Researcher: How does a small protein grip a site made mostly of loops, where greasy side chains lie among exposed backbone groups? The target is a DUF2141 domain-containing protein from Alphaproteobacteria, and the binder is a 64-residue minibinder.

Target: MACRRAAGAALGLLALNLAVPAQSEAGAPAATGTLDVHFEGLRSNKGTLRICLTRNPAFFPGKCDRDPASFKASVPARAGAQVSFGDLPPGDYALLALHDENDNAKIDTMLGIPREGVGFSRNPRIMFGPPRFEAVRIHIGPGTSGTTVKLQYFL

Starting binder: DYWYFLYDLLLKNQTKEFDKYFSEEDYKIWKKNKRKIEKIFRKYKNDDEKFYEELIKLLKEILQ

In silico complex, binder last:
């Protein structure tokens, strides 16, 4: 069991670590992340929280559900709601949350203004339209990260 | 700026681009309230925060 590597302690032969390049290729576990998301600020316990997580700015925010590489979840809208996304490739992500109070699976809007609650990673101030990807970008590396998303309501 | 761009399209009556960003219901709301929306935009064109606040007030009144 040992490995020795101690042994490679035969110090000059420590250079044999070169044989290991193959191990870094074959079977090397992909380093992945887990994102734990807690939700706050729900105005009601009606309906569903629908969450979409994308790495591609071209699908943010309005096309996140059409990103084939997105990660999606739906949970009942309740105080203390949370979700966990595992096996996330490392990278820069944007999170969109919709409080779908009427369960129609749509972002209902009126002249472009959301009729139901929305939330984004990093909780930007939403004043002049949906935030840009850069304003909500979070980096996910190996291991577990946590974030809190606050739902905002306009109408 | 995104919503500012959208409302600028509405104010310039550029209907060719409307269907990319707005629904038929939005168009009906716009037509019915055009003068009020134009007034808010012109009054607060240099104060995006106030423009947004007043637009939301108007939309809430419409939903009553």
């Amino acid at each position: 069991m040992a490995c020795r590597r101690a042994a490679g302690a035969a110090l000059g032969l420590l250079a044999l670590n070169l044989a290991v390049p193959a191990q870094s290729e074959a079977g090397a576990p992909a380093a992945t992340g887990t994102l734990d998301v807690h939700f706050e600020g729900l105005r009601s316990n009606k309906g569903t929280l629908r969450i979409c997580l994308t790495r591609n700015p071209a699908f943010f925010p309005g096309k996140c559900d059409r990103d084939p590489a997105s990660f999606k979840a739906s949970v009942p809208a309740r105080a203390g709601a949370q979700v966990s996304f595992g096996d996330l490739p490392p990278g820069d992500y944007a999170l969109l949350a919709l409080h779908d109070e009427n369960d129609n699976a749509k972002i209902d809007t009126m002249l472009g203004i959301p009729r139901e609650g929305v939330g984004f990673s990093r909780n930007p101030r939403i004043m002049f339209g949906p935030p840009r990807f850069e304003a909500v970008r979070i980096h996910i590396g190996p291991g577990t990260s946590g974030t809190t998303v606050k739902l905002q309501y306009f109408l | 700026d995104y919503w500012y761009f959208l409302y600028d399209l509405l104010l310039k009556n550029q209907t060719k681009e409307f269907d990319k960003y707005f629904s038929e219901e939005d168009y009906k709301i716009w037509k019915k309230n055009k003068r009020k929306i134009e007034k808010i935009f012109r009054k607060y064109k240099n104060d995006d925060e106030k423009f947004y606040e007043e637009l939301i007030k108007l939309l809430k009144e419409i939903l009553q």

Modeller: Every structure and outcome here is a computed prediction, with no assay behind it. Each design is made from, and compared with, the best design so far. Residues numbered above 100 are the target's; the others are the binder's unless stated.

Researcher: What comes of leucine in place of Asp26 and valine in place of Asp48?

Modeller: A large predicted loss. Asp26, on helix 2, hydrogen-bonds to the Leu111 backbone, and Asp48, on helix 3, lies against Phe128. The mutant cannot be placed reliably. Leucine's side chain cannot make that bond, a plausible cause, though either mutation could contribute.

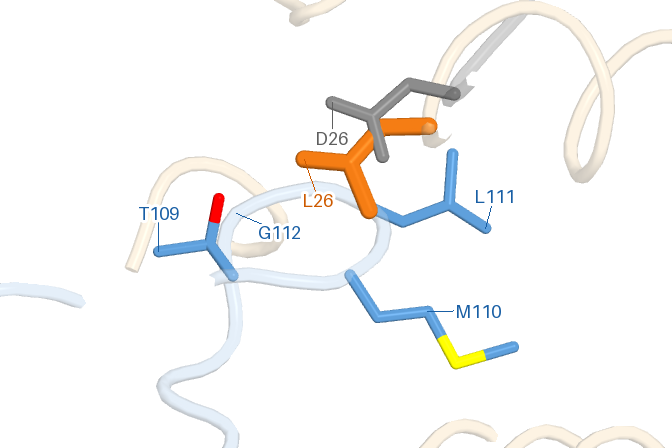
Leucine in place of Asp26, overlaid on the earlier pose near Leu111, with the old side chain gray, the new orange and target residues blue. The close-ups each come from a single predicted structure, whose polar contacts are dashed; a bond that most other predictions lack is treated as absent in the text.

Researcher: And phenylalanine in place of Trp30, with leucine in place of Ile62?

Modeller: Predicted binding is essentially unchanged. Either ring at 30 only grazes Leu111, and leucine rests on Met110 as its isomer does.

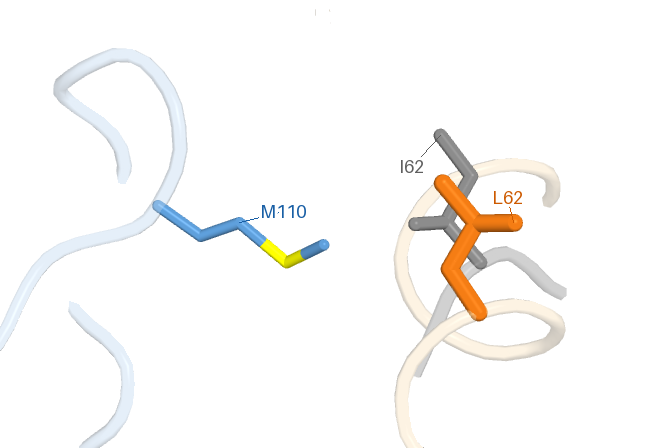
Leucine in place of Ile62, beside Met110.

Researcher: Aspartate in place of Glu49, and valine in place of Ile62?

Modeller: About level in silico, so the starting design stays. The shorter acid keeps Met127 but loses the salt bridge to Arg125, suggesting that bridge is dispensable. Valine still reaches Met110.

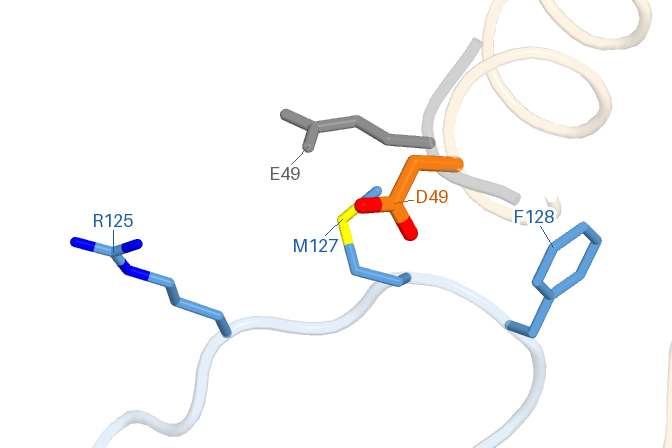
Aspartate in place of Glu49, near Arg125 and Met127.

Researcher: What about phenylalanine in place of both Tyr4 and Leu55?

Modeller: This is predicted to bind better and becomes the best design so far. Tyr4, in the opening loop, merely brushes Phe128. Phe4 nestles among Ile113, Pro114, Ile126, Phe128, Gly129 and Phe154, and its backbone hydrogen-bonds to that of Gly112. Shedding the hydroxyl probably makes the ring easier to bury. Phe55, on helix 3, keeps Ile113 and adds Leu111, so either mutation may help.

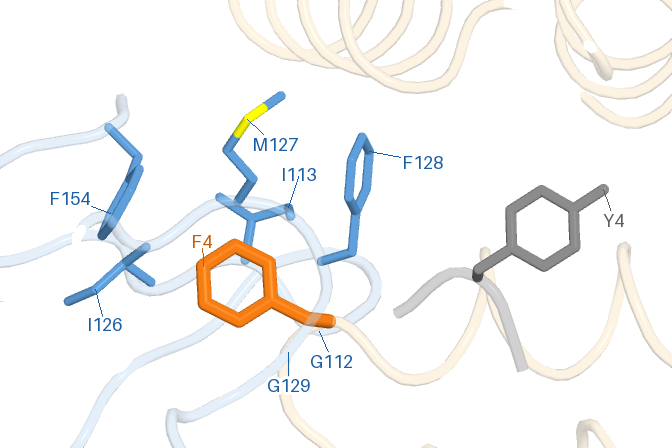
Phenylalanine in place of Tyr4, near Gly112, Ile113 and Phe154, with the old binder overlaid on the new pose.

Researcher: Leucine in place of Trp3, with phenylalanine in place of Tyr52?

Modeller: No appreciable predicted change, and neither is kept. Trp3 covers Pro114, Val118, Phe120 and Pro130, whereas leucine meets Phe128. Residue 52 keeps Met127 and trades Phe128 for Phe154. The binder shifts, perhaps compensating.

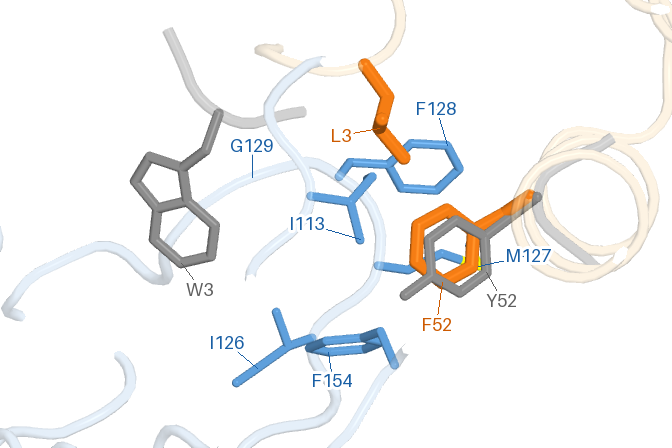
Leucine in place of Trp3 and phenylalanine in place of Tyr52, near Phe128 and Phe154, with the old binder overlaid on the new pose.

Researcher: Glutamate in place of Phe4, with valine in place of Ile62?

Modeller: Predicted binding is reduced. Glutamate finds no lasting contact, the binder moves, and Trp3 leaves Pro114, Val118 and Phe120. Valine retains Met110 and is tolerated in the earlier pairing, so the likelier cause is a charge replacing a ring in greasy surroundings.

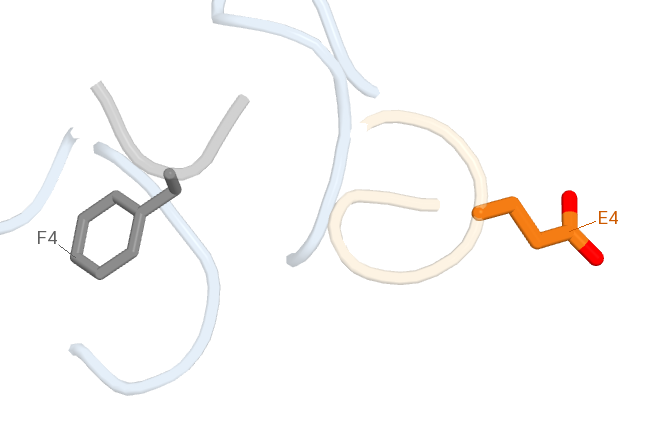
Glutamate in place of Phe4, with the old binder overlaid on the new pose.

Researcher: How about methionine in place of Asp1 and histidine in place of Asp26?

Modeller: Far less likely to bind, by the model. Beforehand, Asp1 touches the target's Gly62 and Asp26 bonds to the Leu111 backbone; afterwards, no dependable arrangement emerges. Both replacements of Asp26 accompany large losses, suggesting that a compact hydrogen-bond acceptor matters, though neither is isolated.

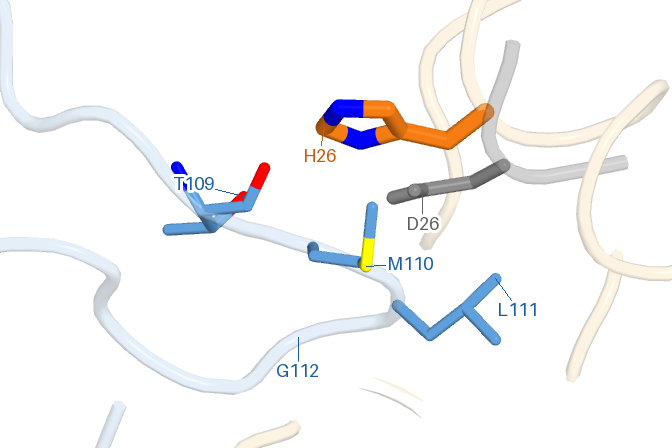
Histidine in place of Asp26, near Met110 and Leu111.

Researcher: Tyrosine in place of Phe22, and serine in place of Asp48?

Modeller: A predicted gain, and both carry forward. Loop residue 22 still leans on Leu111, and residue 48 on Phe128, so the contacts leave the gain unexplained.

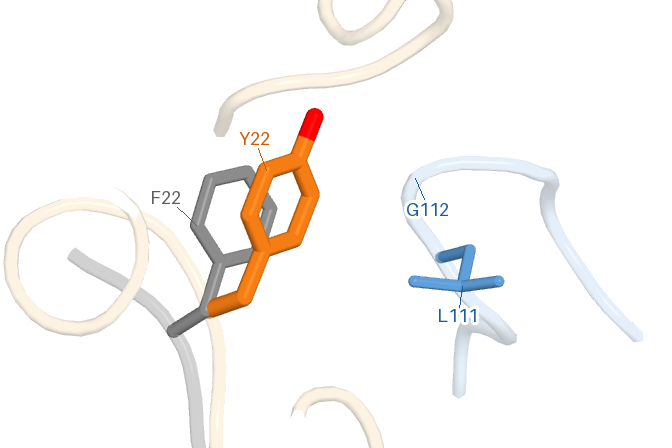
Tyrosine in place of Phe22, near Leu111 and Gly112.

Researcher: Tyrosine in place of Phe5, with phenylalanine in place of Tyr22?

Modeller: That design underperforms in silico. Residue 5, on helix 1, has no persistent target contact either way, and residue 22 keeps Leu111. Trp3 loses Ile107, Pro114 and Val118, so the effect may be indirect.

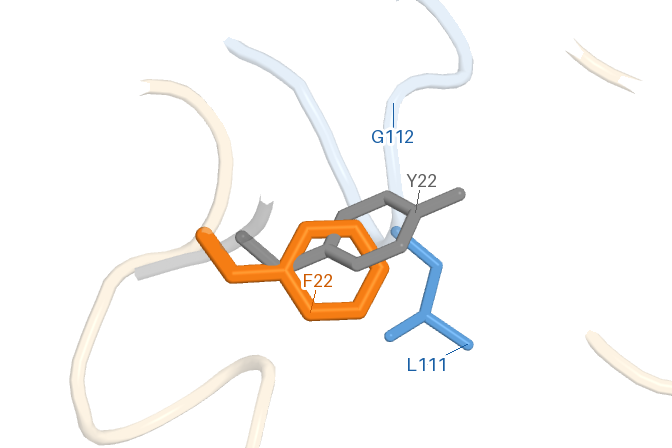
Phenylalanine in place of Tyr22, near Leu111 and Gly112.

Researcher: And asparagine in place of Tyr2, again with phenylalanine in place of Tyr22?

Modeller: Predicted binding holds about steady, and neither is adopted. Both residues at 2 only skim Gly112, and both rings at 22 meet Leu111. This hints that the preceding loss owes more to Tyr5.

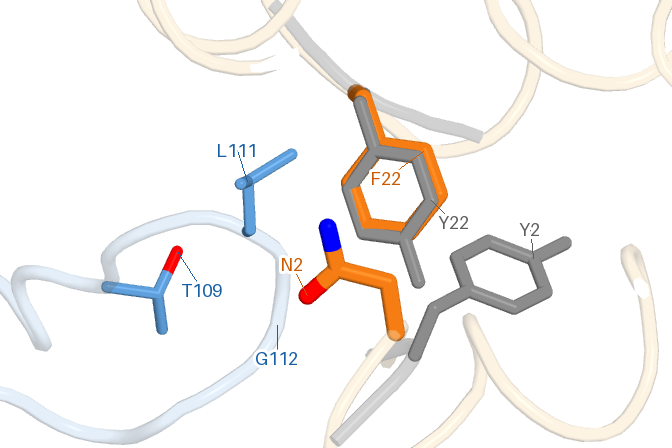
Asparagine in place of Tyr2 and phenylalanine in place of Tyr22, near Leu111 and Gly112.

Researcher: Serine in place of Phe4, with leucine in place of Phe55?

Modeller: It is predicted to bind worse. Serine touches Gly112 and hydrogen-bonds to the Leu111 backbone but gives up the ring's hydrophobic contacts. Leu55 keeps Ile113 and loses Leu111. The new bond apparently cannot repay the lost packing.

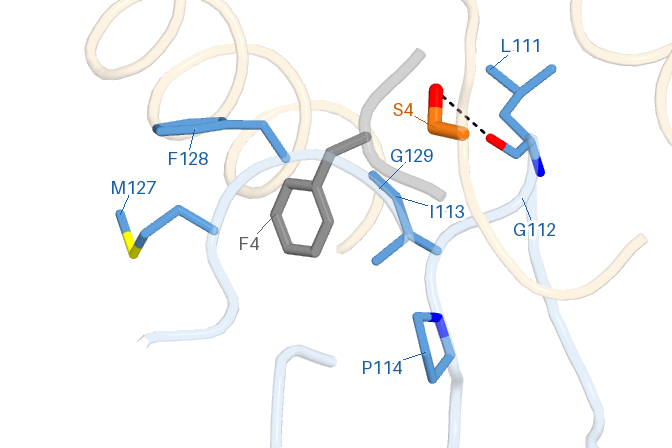
Serine in place of Phe4, near Leu111, Gly112 and Ile113.

Researcher: Phenylalanine in place of Trp3, and tyrosine in place of Phe4?

Modeller: A predicted loss. Phe3 keeps most of tryptophan's partners but loses Gly129, including a backbone hydrogen bond. Tyr4 stays in the hydrophobic cluster, exchanging Pro114 for Gly129. The smaller ring at 3 or the cost of burying a hydroxyl could be responsible.

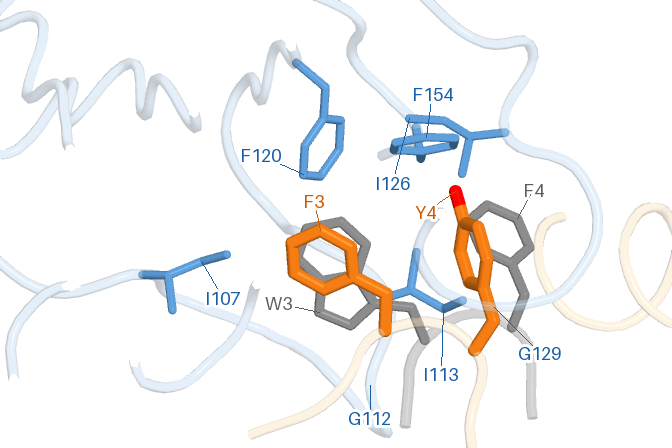
Phenylalanine in place of Trp3 and tyrosine in place of Phe4, near Phe120, Gly129 and Phe154.

Researcher: What of asparagine in place of Tyr2 with lysine in place of Ser48?

Modeller: Predicted binding is improved, and both are kept. Asn2 skims Thr109 as well as Gly112, lysine lies on Phe128 as serine does, and Tyr52 regains Phe128. Lysine's long hydrocarbon stem may cover that ring better, though Asn2 could contribute.

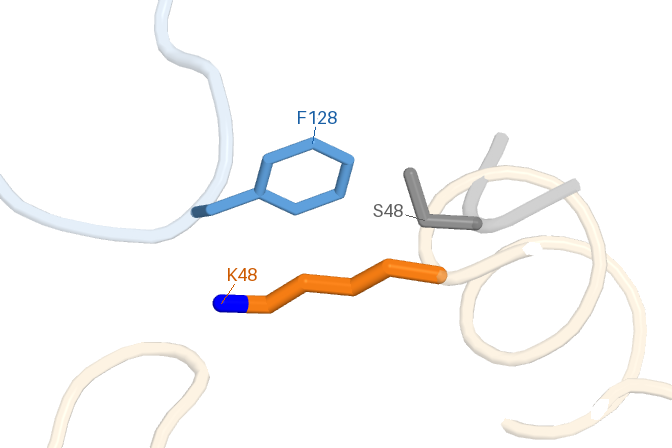
Lysine in place of Ser48, beside Phe128.

Researcher: Glycine in place of Phe4, with phenylalanine in place of Tyr22?

Modeller: Less likely to bind, by the model. Glycine preserves the backbone bond to Gly112 but has no side chain for Ile113, Pro114, Phe128 or Phe154. Residue 22 still meets Leu111, so the missing ring at 4 is the likelier cause.

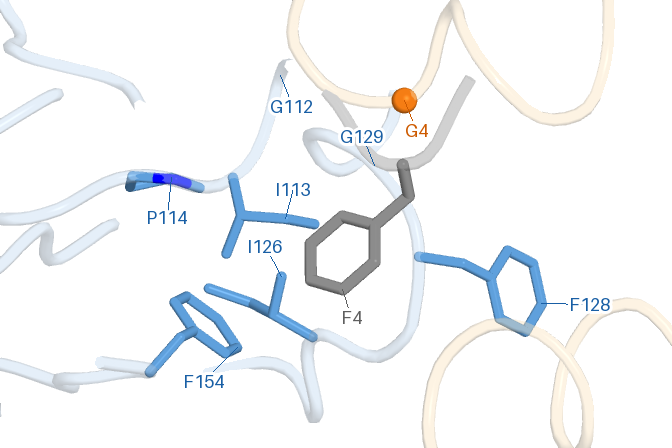
Glycine in place of Phe4, near Gly112, Ile113 and Phe154.

Researcher: Valine in place of Trp3, and tryptophan in place of Lys48?

Modeller: This underperforms badly in silico. Valine abandons Trp3's broad patch and scarcely reaches Gly112, while Phe4 loses its backbone bond and Phe154. Trp48 still meets Phe128. A short, beta-branched residue may unsettle the loop where leucine does not, but the bulk at 48 could also hurt.

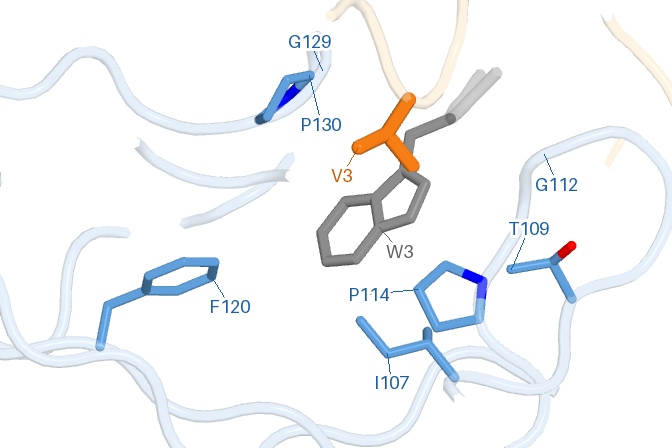
Valine in place of Trp3, near Pro114, Phe120 and Pro130.

Researcher: Threonine in place of both Ile56 and Leu59?

Modeller: Predicted binding is sharply reduced. Both original helix 3 residues press on Ile113, and Leu59 also on Met110 and Leu155. The mutant has no trustworthy placement. Threonine, smaller and more polar, probably suits this oily surface poorly and may weaken the helix.

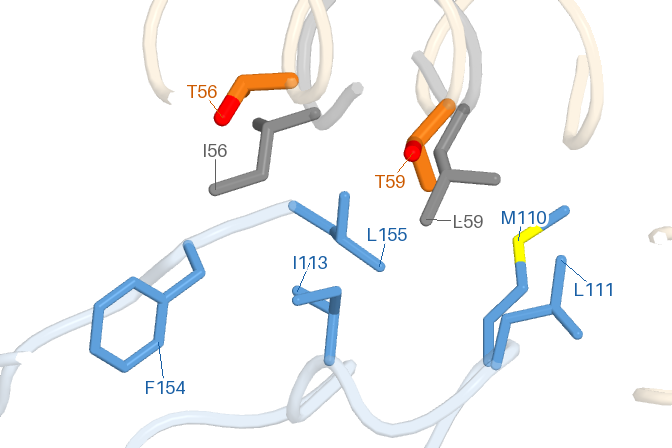
Threonine in place of Ile56 and Leu59, overlaid on the earlier pose near Met110, Ile113 and Leu155.

Researcher: Which design is best overall?

Modeller: The one carrying Asn2, Phe4, Tyr22, Lys48 and Phe55. It is predicted to bind far better than the start, with a confidently modelled interface.

Its sequence: DNWFFLYDLLLKNQTKEFDKYYSEEDYKIWKKNKRKIEKIFRKYKNDKEKFYEEFIKLLKEILQ

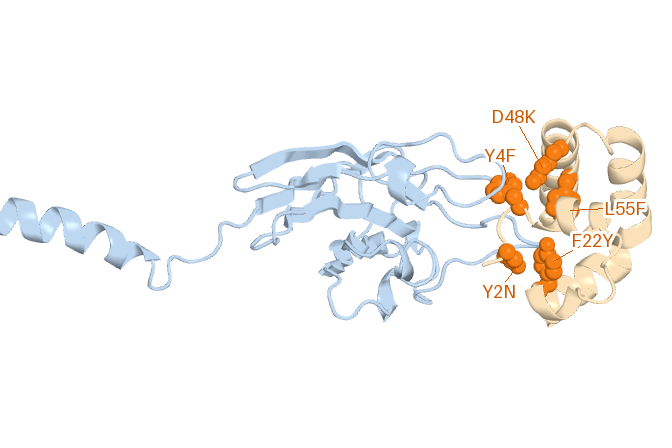
The whole final complex, with the target pale blue, the binder pale orange and side chains that differ from the start as orange spheres.

Researcher: So what does this target want from a binder?

Modeller: The predictions favor two rings in the opening loop: tryptophan at 3 over Pro114, Val118 and Phe120, and phenylalanine at 4 among Ile113, Phe128 and Phe154. They favor aspartate at 26 for the Leu111 backbone, aromatic rings at 22 and 55 against Leu111, lysine at 48 beside Phe128, and hydrophobic residues at 56 and 59 over Ile113. Positions 30, 49 and 62 tolerate conservative mutations. Because mutations come in pairs, individual effects remain inferences, but the predictions argue against small or polar residues at 4, valine at 3, replacing Asp26, and threonines at 56 and 59.